# Mutating a nanobody against Rv0095c

The target is the putative uncharacterized protein Rv0095c from Mycobacterium tuberculosis, or possibly one domain of it.

Target sequence: MLANSREELVEVFDALDADLDRLDEVSFEVLSTPERLRSLERLECLARRLPAAQHTLINQLDTQASEEELGGTLCCALANRLRITKPEAGRRSAEAKP

Starting nanobody (VHH) sequence: EVQLLESGGGLVQPGGSLRLSCAASGFGVKYYAVSWVRQAPGKGPEWVSGINGKRGDIYYADSVKGRFTISRDNSKNTLYLQMNSLRAEDTAVYYCARTSYGFGERYVFYRGQGTLVTVSS

Predicted starting complex, target first:
């Protein structure tokens, strides 16, 4: 298994942002009903895959970051930085645990 | 395939102007950070100017502020650099590049073959 460089990680996020911007601009008018249904399924699958990356990051923050670096507890830091409620931050933290 | 093709370089006298162009293919200049980077003979690369992504925020190196203007035409997928008040120290090969935005660091992911600008009497 190869470790990712910082450069590779930056490129991955830049490409994801660019593709989401393009997706906001596409038209689905050329698709048939079955193709539109398949597109919805693909979008749902993509949405369900994002939590895995989030869980990895949250777990690394929980195990590797000090409260000084976070500016508080993990839960408070997640709530503030992600602009979500503390109950939601707690739920995501619990879901990230192995 | 990402390709970047620079043009518009040449020989110019100090105080003169040039306009560089960069035709991009394989990606949309609207959606990525794109930059001009230059390399003078015997020196390392120097980032000159960039436009970030869909928002289109523009940045310049201090050495070129007020003299150079970066722009892009998203419909032609093309990046430009208008260079005014040129000086001998602007002599370099100028590269068009797809670069990073975010994290505060400037990674060059792709660049073209470059176009030579020579500023000499």
């Amino acid at each position: 298994m190869l470790a990712n460089s910082r450069e590779e990680l930056v490129e991955v996020f830049d490409a994801l942002d660019a593709d989401l911007d393009r997706l906001d601009e596409v038209s689905f008018e050329v698709l048939s009903t079955p193709e539109r249904l398949r597109s919805l399924e693909r979008l749902e699958c993509l949405a369900r895959r994002l939590p895995a990356a989030q869980h990895t990051l949250i777990n690394q923050l929980d195990t590797q970051a000090s409260e000084e670096e976070l500016g508080g507890t993990l839960c408070c830091a997640l709530a503030n930085r992600l602009r979500i409620t503390k109950p939601e931050a707690g739920r995501r933290s619990a879901e990230a645990k192995p | 395939e990402v390709q970047l093709l620079e043009s518009g370089g040449g020989l110019v006298q100090p105080g003169g102007s040039l306009r560089l162009s960069c035709a991009a293919s394989g990606f949309g200049v609207k959606y990525y950070a794109v930059s001009w980077v230059r390399q003078a003979p015997g020196k390392g690369p120097e980032w000159v100017s960039g436009i970030n992504g869909k928002r289109g925020d523009i940045y310049y190196a201090d050495s070129v502020k007020g003299r150079f203007t970066i722009s892009r035409d998203n419909s032609k997928n093309t990046l430009y650099l208008q260079m005014n008040s040129l000086r001998a120290e602007d002599t370099a090969v100028y590269y068009c590049a797809r670069t990073s935005y975010g994290f505060g660091e400037r990674y060059v992911f792709y660049r073209g073959q470059g176009t030579l600008v020579t500023v000499s009497s």

Residues are numbered sequentially along each chain, not by an antibody scheme.

The site is helical and strongly acidic. The target's E7, E11, D14, D21, D24 and E25 supply negative charge, R6 and R22 positive charge, and V10, A15 and A18 small nonpolar surfaces. Every structure and effect here is computed, by comparing predicted interfaces, rather than measured.

Each mutant is made from, and compared with, the incumbent, the best design so far. The first incumbent is the starting nanobody, which has no reliable placement on the target.

## Y31F

Problem. Is predicted binding lower or higher after Y31F in the binder's CDR1?

Solution. Neither; it is essentially the same, so Y31 stays. The mutation removes a hydroxyl and keeps the ring. Neither version docks convincingly, so contacts cannot be compared.

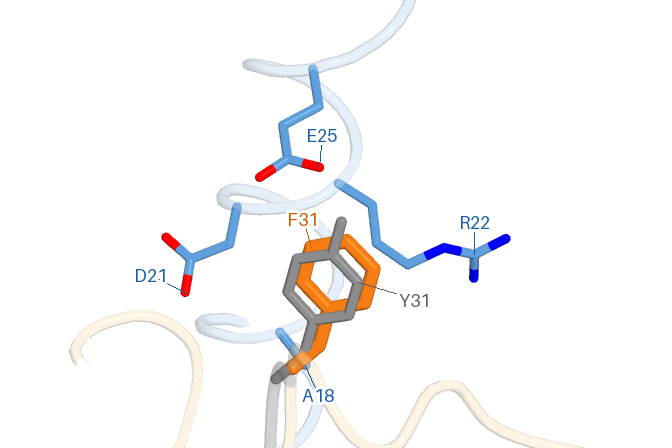
Y31F, with the old side chain in gray, the new one in orange, and target A18, D21, R22 and E25 in blue. Only one of the repeated predictions is pictured each time, with dashes for its possible hydrogen bonds; a bond that most other predictions lack is treated as absent in the text.

## Y101H

Problem. Should I expect Y101H, in CDR3, to boost binding?

Solution. No, expect no change. With a smaller, more polar ring, the nanobody's placement is still uncertain. The incumbent keeps Y101.

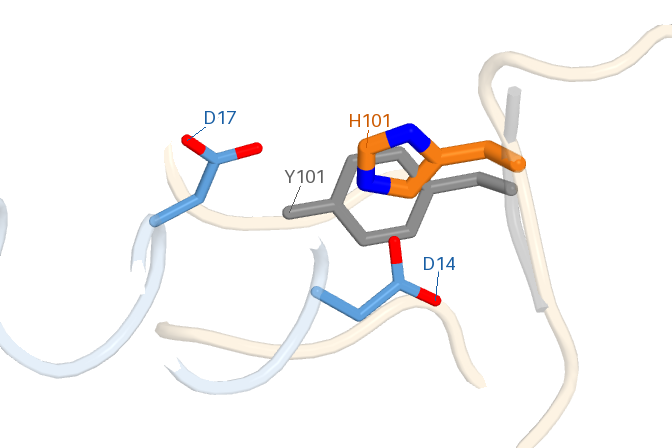
Y101H beside target D14 and D17.

## Y31H

Problem. Tell me whether Y31H, in CDR1, affects binding.

Solution. It seems to: predicted binding weakens, and Y31 stays. There is no trustworthy pose to explain why. Since phenylalanine is tolerated, this position may prefer a larger, less polar ring than histidine's.

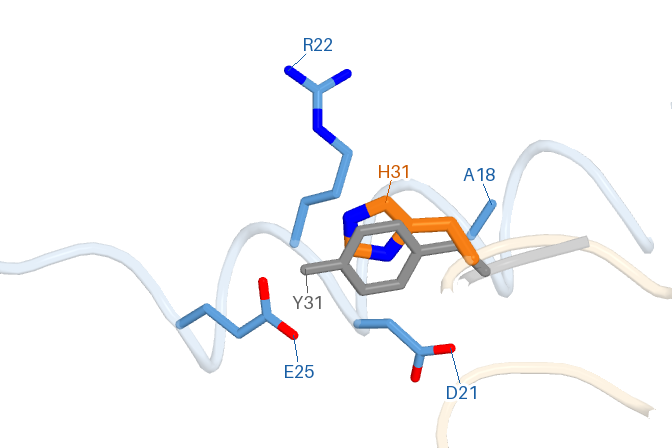
Y31H beside target A18, D21, R22 and E25.

## S100H

Problem. Is modelled binding lower or higher after S100H in CDR3?

Solution. Higher, and this mutant becomes the incumbent. The nanobody now takes a credible pose, with H100 lying against target V10 and D14 and hydrogen-bonding to D14. A side chain able to donate to that carboxylate plausibly helps locate the loop, though serine can also donate, so this alone does not explain the gain.

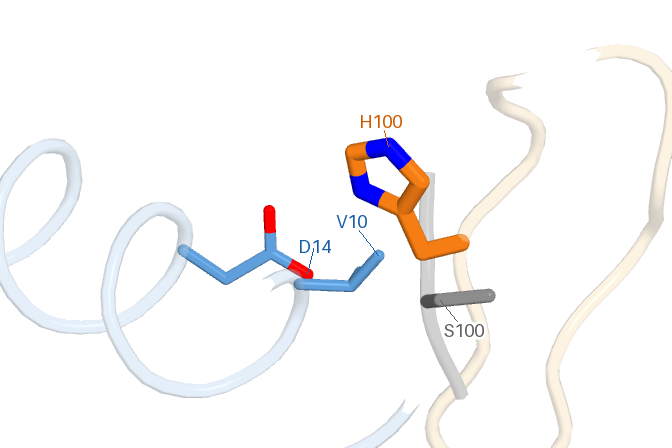
S100H beside target V10 and D14.

## Y107I

Problem. Should I expect Y107I, in CDR3, to strengthen binding?

Solution. No, expect much the same, so Y107 stays. Tyrosine covers target R6, E7 and V10, whereas isoleucine reaches only E7. Elsewhere, the binder's E105 gains a salt bridge to target R6, and its H100 stops packing against target D14. Gains and losses may cancel.

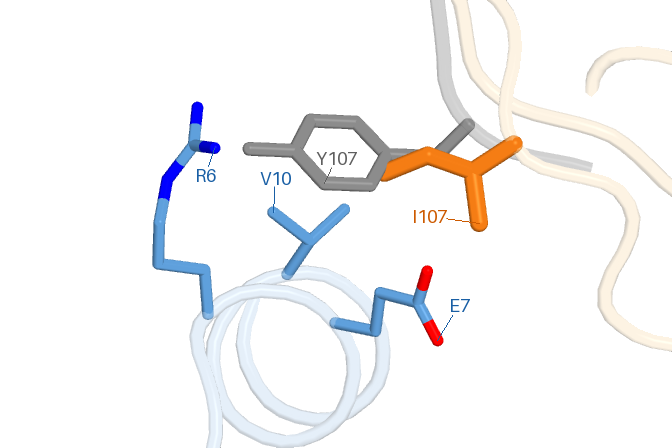
Y107I beside target R6, E7 and V10.

## K54H

Problem. Tell me whether K54H, in CDR2, affects binding.

Solution. It seems to: modelled binding weakens, and the mutation is dropped. K54 rests against target D21 and forms a salt bridge with E25. Histidine keeps the D21 contact but loses the bridge, and the binder's Y107 loses touch with target R6. A mostly neutral ring may suit this acidic patch less well than flexible, positive lysine.

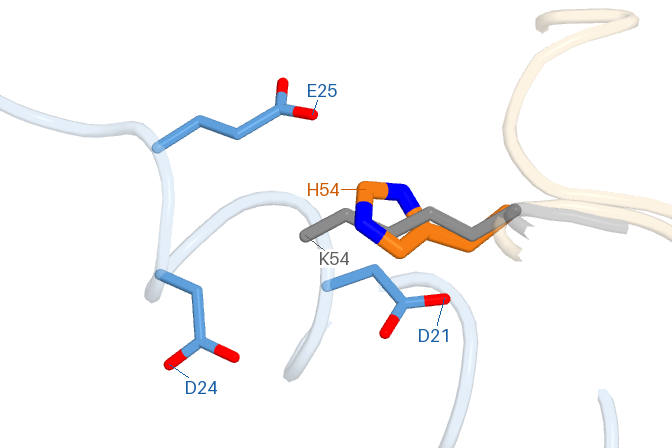
K54H beside target D21, D24 and E25.

## G102E

Problem. Is predicted binding lower or higher after G102E in CDR3?

Solution. Slightly higher, so E102 joins H100 in the incumbent. Neither glycine nor glutamate touches the target consistently here, so contacts do not explain the gain. Replacing glycine may restrict the loop's flexibility in a useful way.

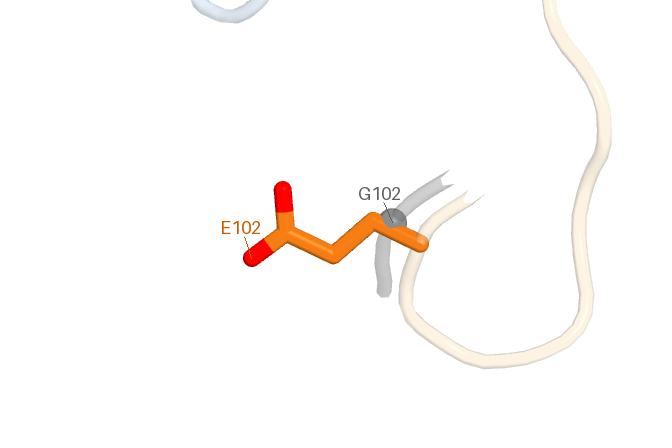
G102E, with no target residue close enough to draw.

## F109L

Problem. Should I expect F109L, in CDR3, to boost binding?

Solution. No, expect no change; F109 stays. Its ring lies across target E7, V10 and E11. Leucine holds E7 and V10, while the binder's Y110 picks up packing against E11. A smaller hydrophobic side chain apparently suffices.

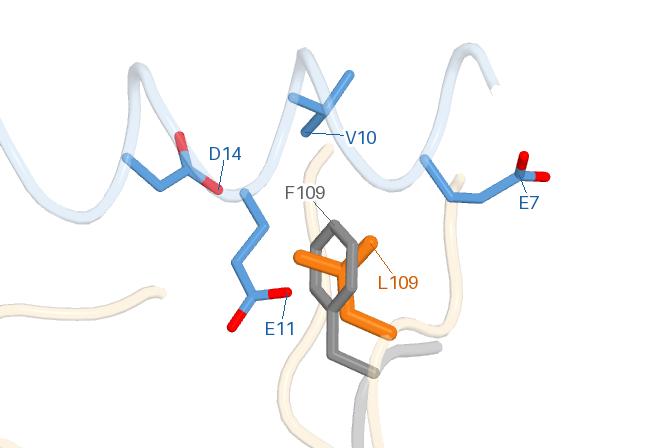
F109L beside target E7, V10, E11 and D14.

## G28P

Problem. Tell me whether G28P, in CDR1, affects predicted binding.

Solution. It doesn't appear to, and G28 stays. Neither residue has a lasting contact with the target. The binder's F103 gains packing against target R6 and V10, while its Y32 loses target D14. Rigid proline may shift the fit without improving it.

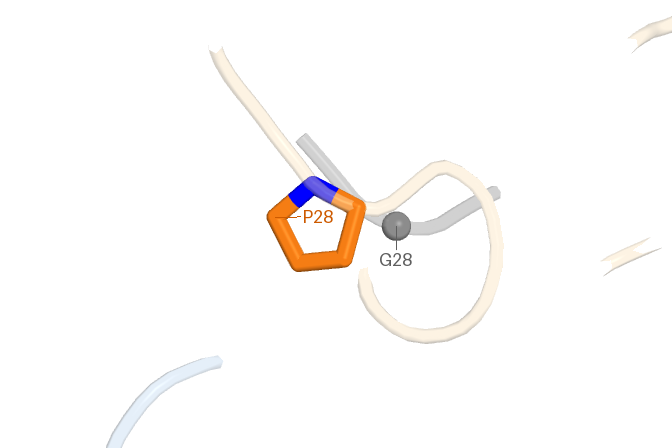
G28P, with no target residue near enough to show.

## D57E

Problem. Is computed binding lower or higher after D57E in CDR2?

Solution. Neither; it is about level, so D57 stays. The mutation lengthens an acidic side chain that engages the target steadily in neither form. The binder's K54 trades its salt bridge with target E25 for bridges to D21 and D24, and its Y110 gains packing against target E11. New contacts need not mean a better design.

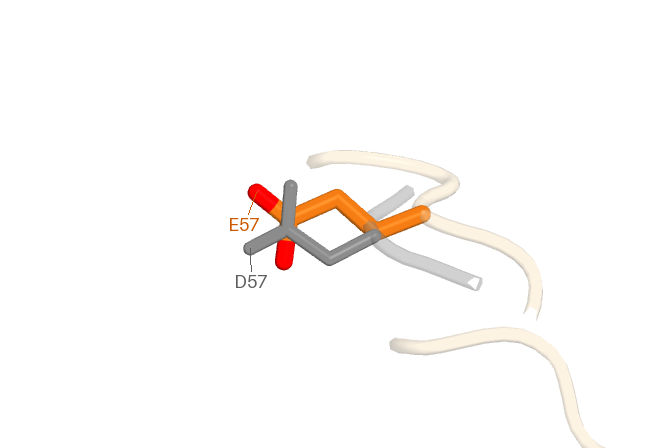
D57E, with no target residue within drawing range.

## F109R

Problem. Should I expect F109R, which adds positive charge to CDR3, to boost binding?

Solution. No, expect a steep decline. F109, which is kept, packs against target E7, V10 and E11; with arginine, the nanobody no longer has a dependable pose. Although the nearby glutamates might seem to invite a cation, the tolerance for leucine suggests that this position needs nonpolar bulk against V10 and the glutamates' carbon chains.

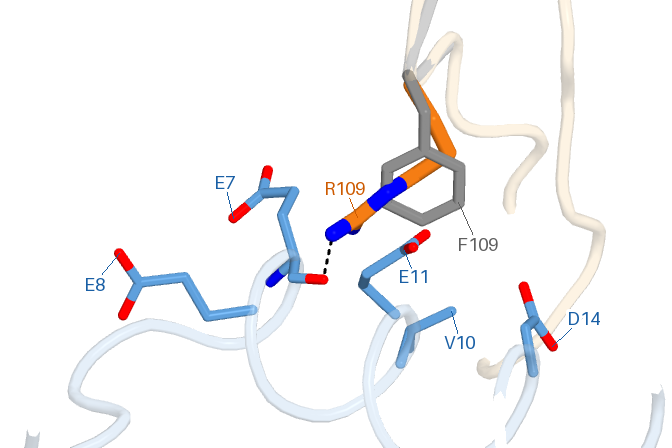
F109R beside target E7, E8, V10, E11 and D14.

## K54S

Problem. Tell me whether K54S, in CDR2, affects modelled binding.

Solution. It doesn't appear to, so K54 stays. Serine gives up lysine's packing against target D21 and its salt bridge to E25, but hydrogen-bonds to D21. The bridge therefore looks dispensable. Histidine may fare worse because it loses the bridge without supplying a polar bond in its place.

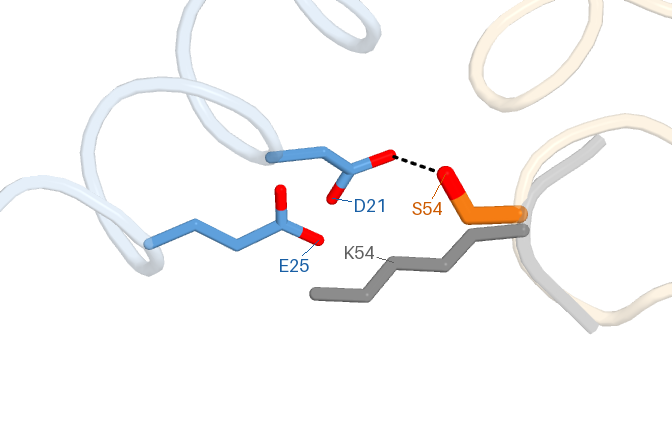
K54S beside target D21 and E25.

## H100S

Problem. Is predicted binding lower or higher after H100S, which restores the original serine in CDR3?

Solution. Higher, and this mutant becomes the incumbent. Serine keeps the hydrogen bond to target D14 and gives up histidine's packing against V10 and D14. The binder's E102 and F103 now settle against target V10.

The opposite mutation helps when binder position 102 is glycine, so the preference depends on context. With E102 present, the smaller serine may leave its neighbours room to approach the helix.

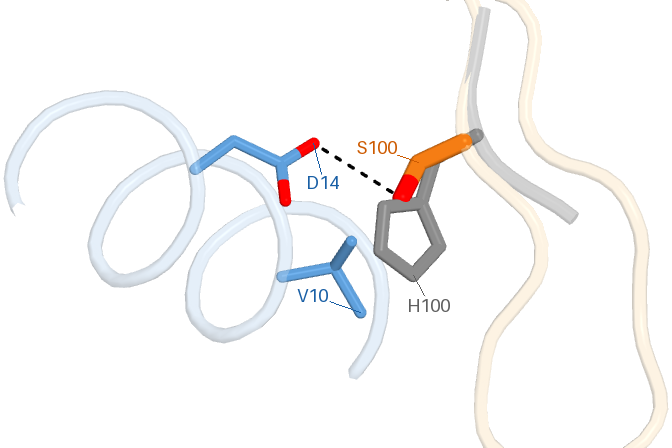
H100S beside target V10 and D14.

## V29I

Problem. Should I expect V29I, in CDR1, to improve binding?

Solution. No, expect no change. Neither residue maintains contact with the target, so the extra carbon probably adds nothing to the interface. V29 stays.

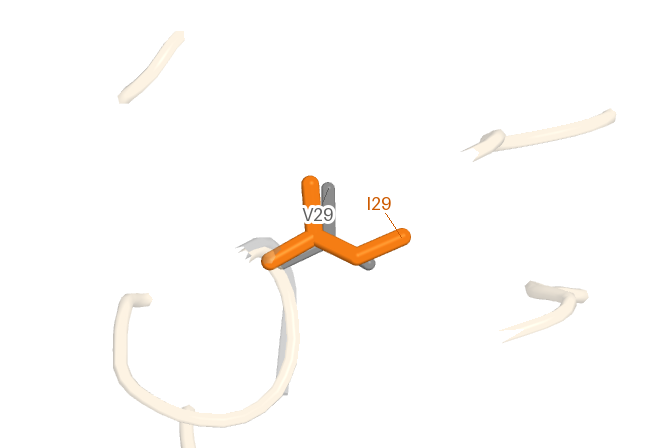
V29I, with no target residue close enough to appear.

## Y107I alongside S100 and E102

Problem. Tell me whether Y107I affects predicted binding now that CDR3 carries S100 and E102.

Solution. It doesn't appear to, and Y107 again stays. Isoleucine retains tyrosine's contacts with target E7 and V10 but loses R6, which forms a salt bridge with the binder's E105 instead. That bridge may compensate in both backgrounds.

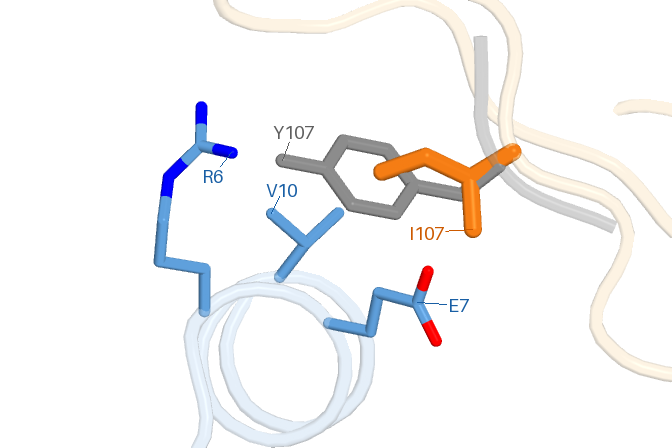
Y107I beside target R6, E7 and V10.

## V108Y

Problem. Is modelled binding lower or higher after V108Y in CDR3?

Solution. Neither; it is essentially the same, so V108 stays. Valine and tyrosine both only graze target E7, suggesting that the added bulk finds no useful surface.

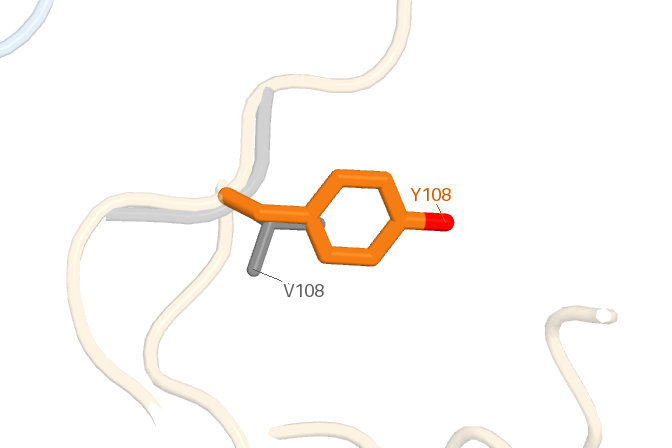
V108Y, with no target residue near enough to draw.

## The best design

Final sequence: EVQLLESGGGLVQPGGSLRLSCAASGFGVKYYAVSWVRQAPGKGPEWVSGINGKRGDIYYADSVKGRFTISRDNSKNTLYLQMNSLRAEDTAVYYCARTSYEFGERYVFYRGQGTLVTVSS

The best design is the incumbent left by H100S. It is predicted to bind far better than the start, with moderate confidence in its interface. Because position 100 returns to serine, G102E is the only net mutation. Its predicted benefit is thus slight beside H100 but large beside S100. E102's packing against target V10 seems too modest to explain this fully, so loop shape may contribute.

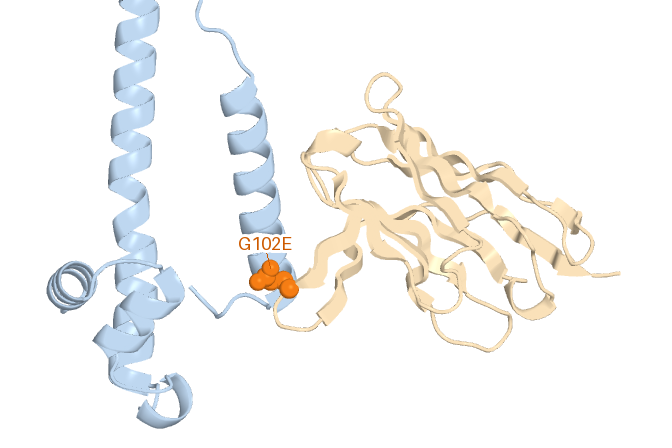
The final complex, with the target in pale blue, the binder in pale orange, and the side chain changed by G102E as orange spheres.

## What this target wants from a binder

The predictions favor a CDR3 that gathers around target V10, using E102, F103, Y107 and F109. Binder position 109 appears to need a hydrophobic side chain, either phenylalanine or leucine, while 107 accepts tyrosine or isoleucine. With glutamate at 102, position 100 does better with a small hydrogen-bond donor for target D14.

Farther along the site, the binder's Y32 covers target D14, A15 and A18, and its Y31 covers A18, D21, R22 and E25, hydrogen-bonding to E25. Other binder residues also meet the acids: K30 forms a salt bridge with target E25, K54 with D24 and E25, and R98 with E11, which also takes a hydrogen bond from the binder's Y110. Of these basic residues only K54 is varied, and serine does about as well.

The predictions disfavor arginine at binder position 109 most strongly, and also histidine at 54 and, in the starting background, at 31. Even on this acidic target, they favor keeping nonpolar packing around V10, with positive charge placed where it can pair with a carboxylate without disturbing that packing.